Shaping a minibinder against a bacterial oxidoreductase

A tyrosine sits in a loop of our target, just beyond a pair of phenylalanines on a strand. The target is a bacterial NAD(P)-dependent oxidoreductase, or possibly one domain of it, and these rings and a neighbouring helix form the site for a 63-residue minibinder.

Target sequence: MSKKIGFVGLGTMGFPMAVNLKKAGFEVIGYDAFKGAYTKAEAAGIRMVATLKEVAELADEAIISMVRDHAQNVGLIFGEGGLLTDHPKGKTIIVMSTLDPETMNELGKKVEEESDLRLISAAVSGGASGAQAGTLSIMTSGPEEIVKSCRPYFDAMGSNIFFYGEQPGNSQVAKLVSFRPET

Starting binder: MDPYYRFLISFIKEQGIEIPSEENIKKLVEVAKKNFKNEESLRKMSKSTLKTFIKIVLKILNQ

Modelled complex:
Amino acid sequence: MSKKIGFVGLGTMGFPMAVNLKKAGFEVIGYDAFKGAYTKAEAAGIRMVATLKEVAELADEAIISMVRDHAQNVGLIFGEGGLLTDHPKGKTIIVMSTLDPETMNELGKKVEEESDLRLISAAVSGGASGAQAGTLSIMTSGPEEIVKSCRPYFDAMGSNIFFYGEQPGNSQVAKLVSFRPET
Amino acid sequence: MDPYYRFLISFIKEQGIEIPSEENIKKLVEVAKKNFKNEESLRKMSKSTLKTFIKIVLKILNQ
């Protein structure tokens, strides 16, 4: 029986990441605000759904967000028709997009205070080619036991996975440092 | 002495990284233990990757 993982945002990075989860044996429950993404994703074996409510219902443990920015993350979680619509419990939102570190901390606090979900941060480096190859660097932060429980998802998408502590913004600090010129 | 501590201090000095406070070195060792199974895993890591890891941890600790 395949474990179901939610995946929101199937763009240039998100689509190959989701494909690698599928190849690793997960059932990927996909959603994208752009419906033009659905044909390609379904052809790759991703189970595309019409609503974020369905993503939250069908995901067994975790929902990956790979959307562009903070406003999109707030909208997909807290907005009308978002992940919180039917008051899901005990699931983890994994934010893998790049945000400002303090903004990520604020998002994590908001999820904790306004929902029964948890949030971890897992920013990535390696571009579209790394995403396709499953060789991303994945910089993680959040409650340690929750981050550990998500390790199989990270192993499917990356080759260098590091934990930087409890604060979700720590993952984003790591992302900023990892883009600096070699010294 | 903790093998992680000994190795990481030696590496920091060798790489010219600003020597952190004793407290931050101990916290760095704690983070390293959560990421590396043993000191051998640290020694096997590429110097470039390990330097980046250390810089990241110290940046986080100094905030």
């Amino acid at each position: 029986m395949s474990k179901k993982i939610g995946f929101v945002g199937l763009g240039t990075m998100g689509f190959p990441m989701a494909v690698n989860l599928k190849k690793a044996g997960f059932e990927v429950i996909g959603y994208d605000a752009f419906k033009g993404a659905y044909t390609k994703a379904e052809a790759a074996g991703i189970r595309m759904v019409a609503t974020l409510k369905e993503v939250a219902e069908l995901a067994d443990e975790a929902i990956i967000s790979m959307v562009r920015d903070h406003a999109q993350n707030v909208g997909l979680i807290f907005g009308e028709g978002g992940l919180l619509t039917d008051h899901p419990k005990g699931k983890t939102i994994i934010v893998m997009s790049t945000l400002d570190p303090e903004t990520m901390n604020e998002l994590g606090k908001k999820v904790e205070e306004e929902s029964d979900l948890r949030l971890i941060s897992a920013a990535v480096s390696g571009g579209a080619s790394g995403a396709q190859a499953g060789t991303l660097s994945i910089m993680t932060s959040g409650p340690e036991e929750i981050v550990k429980s998500c390790r199989p998802y990270f192993d499917a998408m990356g080759s260098n996975i590091f934990f930087y502590g409890e604060q979700p913004g720590n993952s984003q600090v790591a992302k900023l440092v990892s883009f600096r010129p070699e010294t | 002495m903790d093998p992680y501590y000994r190795f990481l201090i030696s590496f920091i000095k060798e790489q010219g990284i600003e020597i952190p406070s004793e407290e931050n070195i101990k916290k760095l060792v704690e983070v390293a233990k959560k990421n590396f199974k043993n000191e051998e895993s640290l020694r096997k890591m590429s110097k470039s990757t390990l330097k980046t890891f250390i810089k990241i941890v110290l940046k986080i600790l100094n905030q």

None of these binders has been made or tested; every structure and outcome is computed. Residues numbered up to 63 are the binder's, and those above 100 are the target's. We compare each mutant with the template, the best design so far.

Lys34, in the binder's second helix, lies against Glu144 and Phe163 and forms a salt bridge with the glutamate. Where should Lys34Gly rank in predicted binding? Far below the template. No reliable bound structure emerges. Glycine removes the whole side chain and tends to loosen helices, and either could matter.

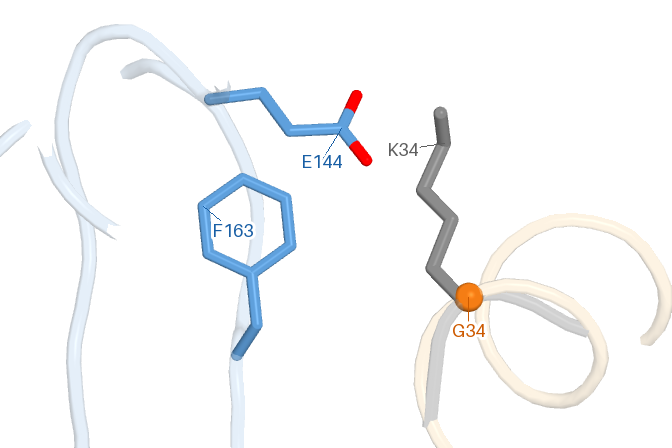
Lys34Gly beside Glu144 and Phe163, with the old side chain gray, the new one orange and target residues blue. Dashes in these pictures mark polar contacts in a single prediction; a bond that most other predictions lack is treated as absent in the text.

Val31, in the same helix, only grazes Phe163, while Phe36, in the following loop, rests on Phe162. Is Val31Leu with Phe36Trp a predicted upgrade or downgrade? A large upgrade, and our new template. Leu31 reaches both Phe163 and Tyr164, and Trp36 stays on Phe162. Both larger side chains plausibly bury more aromatic surface, but this mutant cannot divide the credit.

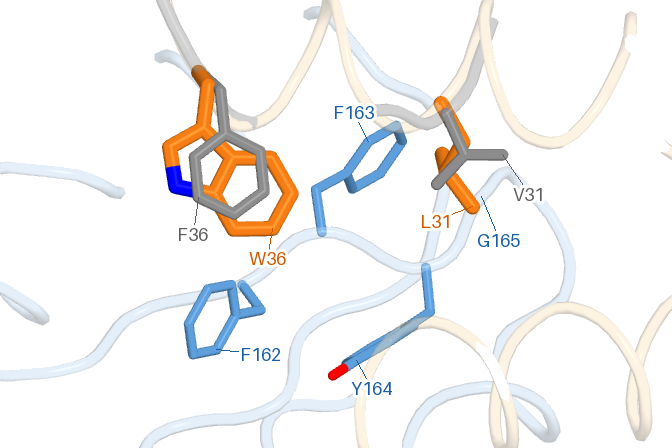
Val31Leu and Phe36Trp with Phe162, Phe163 and Tyr164.

Next to Lys34 and its salt bridge, Asn35 touches both phenylalanines and hydrogen-bonds to the Phe163 backbone. Suppose we make Lys34Tyr and Asn35Gln. Would we expect a poorer binder? Yes, a much poorer one, with no dependable placement on the target. Glutamine may overshoot the hydrogen bond, or tyrosine may crowd its neighbours.

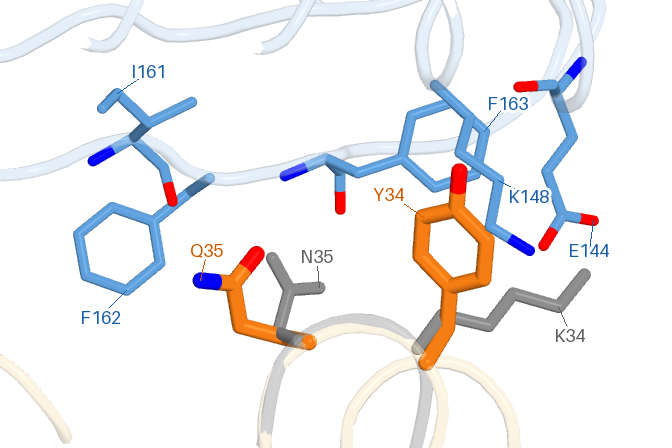
Lys34Tyr and Asn35Gln laid onto the template's pose, near Glu144, Phe162 and Phe163.

How should Lys34Val rank, replacing the lysine that pairs with Glu144 and leans on Phe163? About level in predicted binding, so we keep the template. Valine touches both residues without a salt bridge. Set beside glycine, this suggests that packing here matters more than charge.

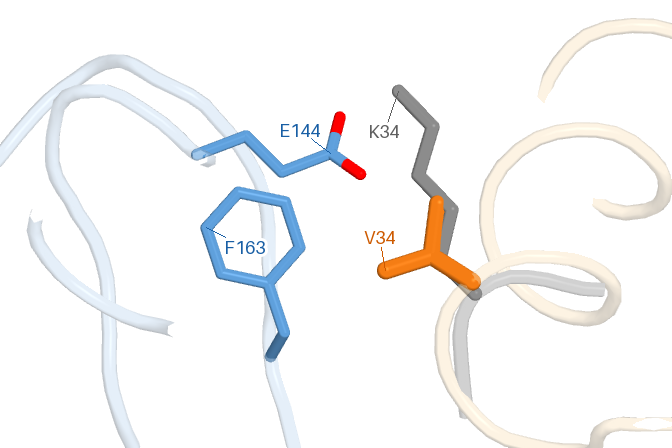
Lys34Val with Glu144 and Phe163.

Trp36 lies on Phe162. Is Trp36His an upgrade or a downgrade? A large predicted downgrade. Histidine makes no lasting target contact, and Lys59 loses its hold on Val177 as well. A smaller, more polar ring is probably a poor cover for phenylalanine.

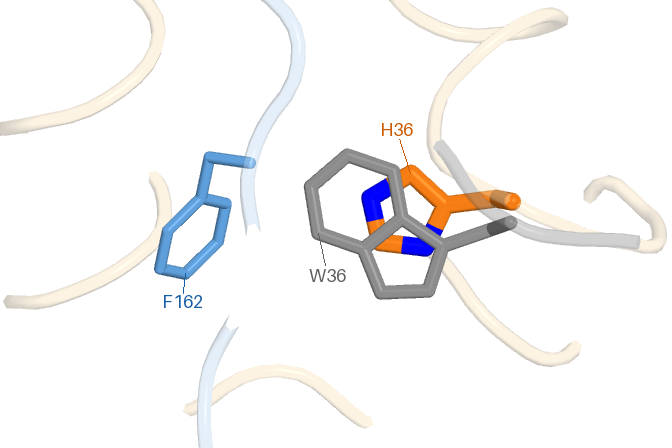
Trp36His beside Phe162.

Leu31 meets Phe163 and Tyr164, while Ile54, in the fourth helix, has no steady target contact. With Leu31Ile and Ile54Val, would predicted binding be poorer? Yes, poorer. Ile31 just brushes Phe163, and Val54 remains off the interface. Like valine, isoleucine branches near the backbone and seems to lack leucine's reach, though Ile54Val may also affect the binder's own packing.

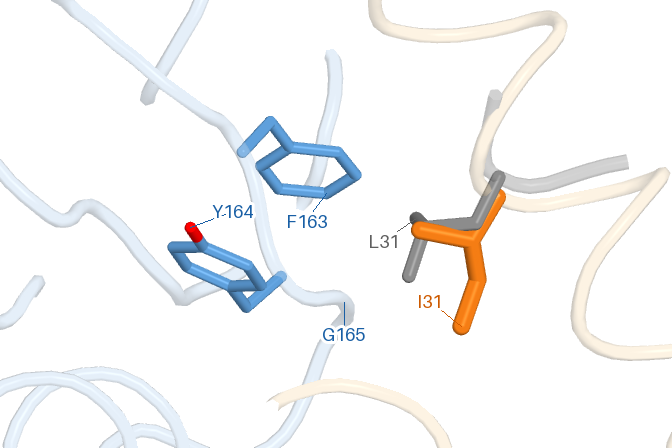
Leu31Ile near Phe163 and Tyr164.

Lys59, in the fourth helix, rests on Val173 and Val177 of the target's helix. Where does the prediction place Lys59Leu? Level with the template, which stays. Leucine keeps only Val173. Perhaps its more hydrophobic surface offsets the shorter reach.

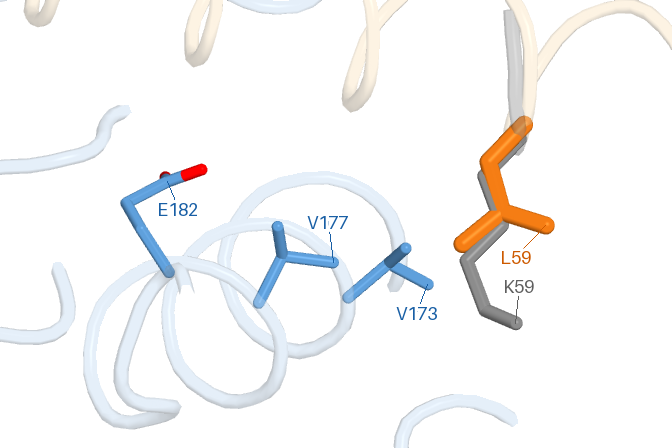
Lys59Leu with Val173, Val177 and Glu182.

One turn earlier, Ile56 sits against Tyr164, Ala174 and Val177. Should we expect an upgrade or a downgrade from Ile56Met? An upgrade, and it becomes the template. Methionine keeps those partners and adds Met139 and Ser178, while the binder's last residue, Gln63, now meets Val173. A longer, flexible chain appears to fit further between the target's strand and helix.

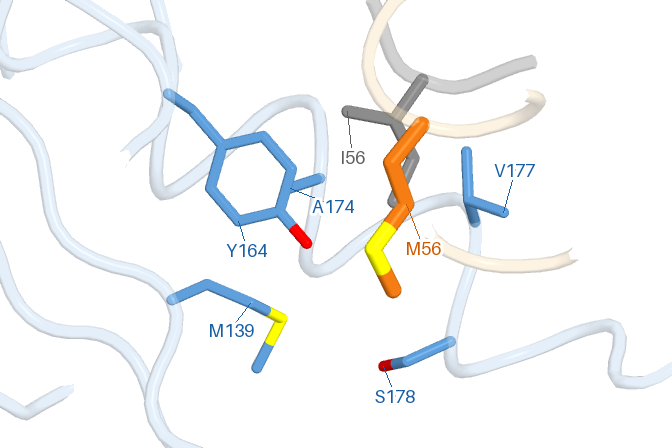
Ile56Met among Met139, Tyr164, Ala174, Val177 and Ser178.

Phe53, also in the fourth helix, contacts both Phe162 and Tyr164. Suppose it becomes valine, Phe53Val. Is the binder expected to be poorer? Yes, far poorer, and the modelled complex becomes uncertain. Valine is probably too small to span the two rings, leaving a gap in the middle of the interface.

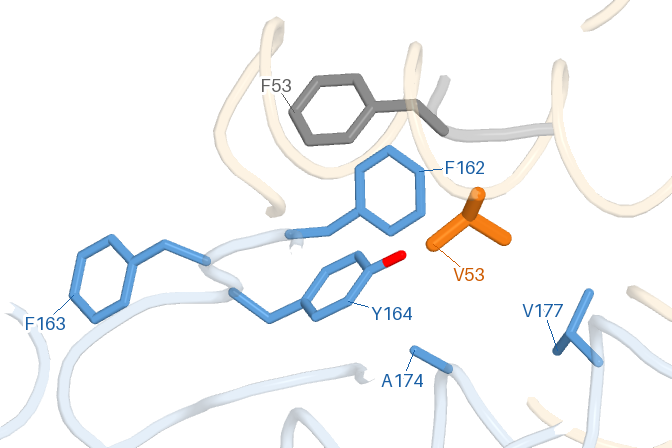
Phe53Val near Phe162, Phe163 and Tyr164.

At the binder's tail, Gln63 touches Val173. How does Gln63Met rank in predicted binding? About even with the template, and we leave it behind. Methionine also touches Val173, while a hydrogen bond from Lys55 to the Thr183 backbone disappears. A loose chain end may gain little from extra hydrophobicity.

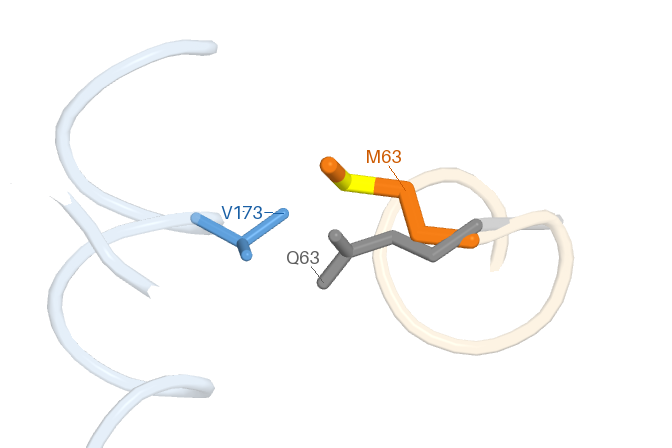
Gln63Met beside Val173.

Recall that Lys34 pairs with Glu144 and Asn35 bonds to the Phe163 backbone. Is Lys34Glu with Asn35Leu an upgrade or a downgrade? A steep predicted downgrade, with no convincing bound arrangement. Glutamate would face a like charge, and leucine's side chain cannot hydrogen-bond. Either could be responsible.

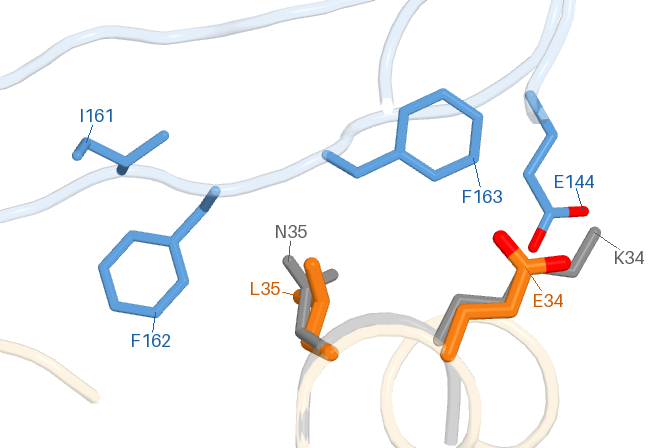
Lys34Glu and Asn35Leu laid onto the template's pose, near Glu144, Phe162 and Phe163.

Met56 touches Met139, Tyr164, Ala174, Val177 and Ser178. Would Met56Lys make a poorer binder? No, the prediction is a better one, and it is our new template. Lysine gives up Met139, and the Lys55 bond to Thr183 is lost, but Lys56 still lies along Tyr164, Ala174 and Val177 and now hydrogen-bonds to Ser178. Its carbon chain likely serves the hydrophobic wall while its amine satisfies the polar end.

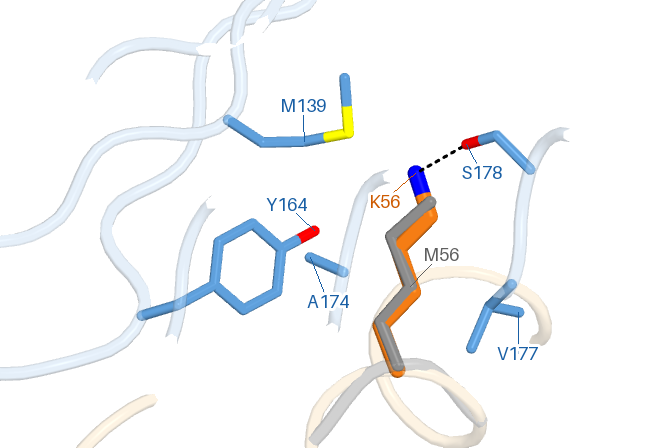
Met56Lys among Met139, Tyr164, Ala174, Val177 and Ser178.

Given that packing and the bond to Ser178, where should Lys56Phe rank? Far below the template in predicted binding. Phenylalanine touches the same residues as methionine did, so contacts alone do not explain the size of the drop. The hydrogen bond is gone, and a rigid ring may fit badly where slender chains do well.

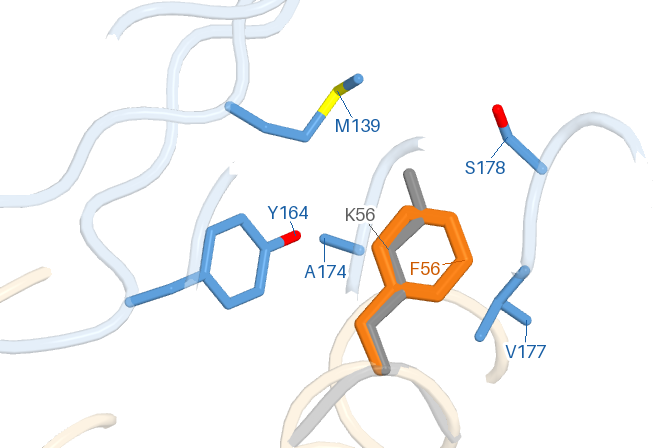
Lys56Phe among Met139, Tyr164, Ala174, Val177 and Ser178.

Beside Lys56 and its bond to Ser178, Val57 presses on Tyr164. Is Lys56Met with Val57Ala an upgrade or a downgrade? A large predicted downgrade. Met56 regains Met139 but leaves Ser178, and Ala57 scarcely reaches Tyr164. Methionine alone trails lysine by less, so uncovering the tyrosine probably adds to the cost.

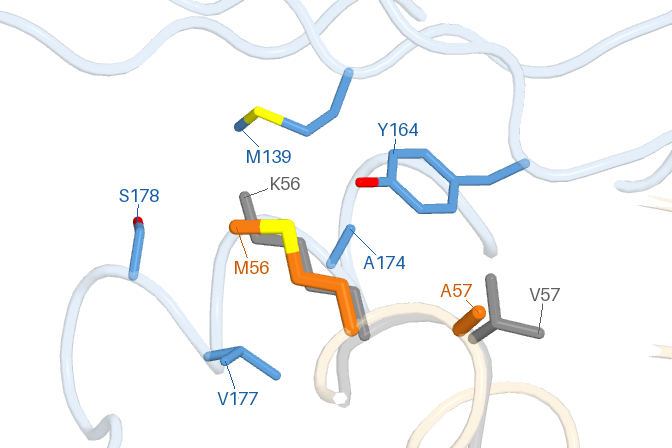
Lys56Met and Val57Ala with Met139, Tyr164, Ala174, Val177 and Ser178.

Asn35 holds the Phe163 backbone, and Lys59 lies across Val173 and Val177. Suppose we introduce Asn35Glu and Lys59Arg. Would predicted binding suffer? Yes, greatly, and no trustworthy pose remains. Glutamate is longer than asparagine and cannot donate a hydrogen bond. Since position 59 tolerates leucine, Asn35Glu is the likelier cause, although arginine is not tested alone.

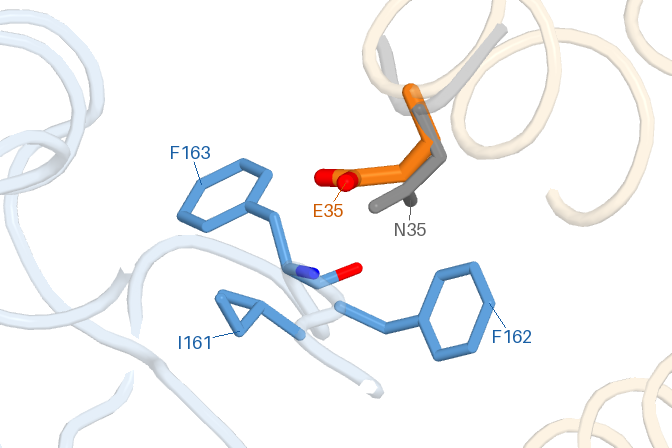
Asn35Glu laid onto the template's pose, near Ile161, Phe162 and Phe163.

Lys56 bonds to Ser178, and Gln63 rests on Val173. How should Lys56Met with Gln63Leu rank? Below the template in predicted binding. Met56 packs from Met139 to Ser178 without the hydrogen bond, and Leu63 stays on Val173. This fits the earlier preference for lysine, with no sign that the leucine makes up the difference.

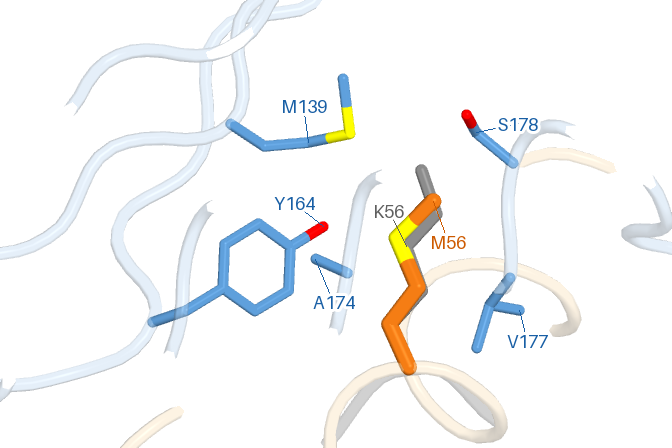
Lys56Met among Met139, Tyr164, Ala174, Val177 and Ser178.

The best design therefore carries Val31Leu, Phe36Trp and Ile56Lys. It is predicted to bind far better than the starting design, with a confidently modelled interface.

Final binder: MDPYYRFLISFIKEQGIEIPSEENIKKLVELAKKNWKNEESLRKMSKSTLKTFIKKVLKILNQ

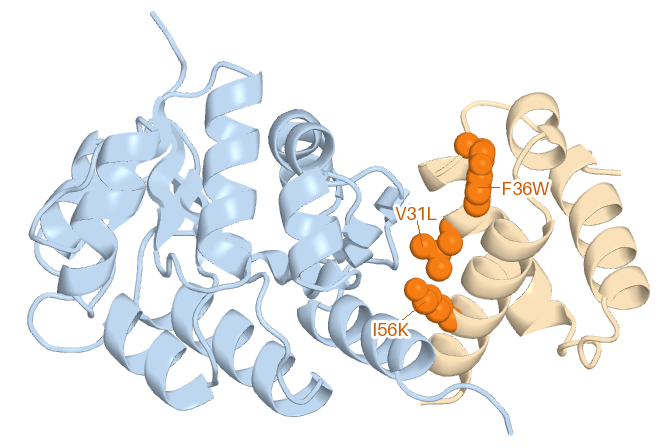
The final complex, with the target pale blue, the binder pale orange and side chains that differ from the start as orange spheres.

So what does this target want? The predictions favor close hydrophobic cover for Phe162, Phe163 and Tyr164: leucine at binder position 31, large aromatic rings at 36 and 53, and valine rather than alanine at 57. Met45 and Thr49 also meet Phe162, and Ile60 meets Tyr164, Asn170 and Val173, though these positions are not varied.

They also favor two polar contacts, Asn35 to the Phe163 backbone and a long, flexible Lys56 to Ser178. Every mutant replacing Asn35 fares far worse, although each carries a second mutation. Position 34 accepts lysine or valine, so its salt bridge seems optional, and positions 59 and 63 allow some freedom. The predictions argue against glycine at 34, histidine at 36, a small side chain at 53 and a bulky ring at 56.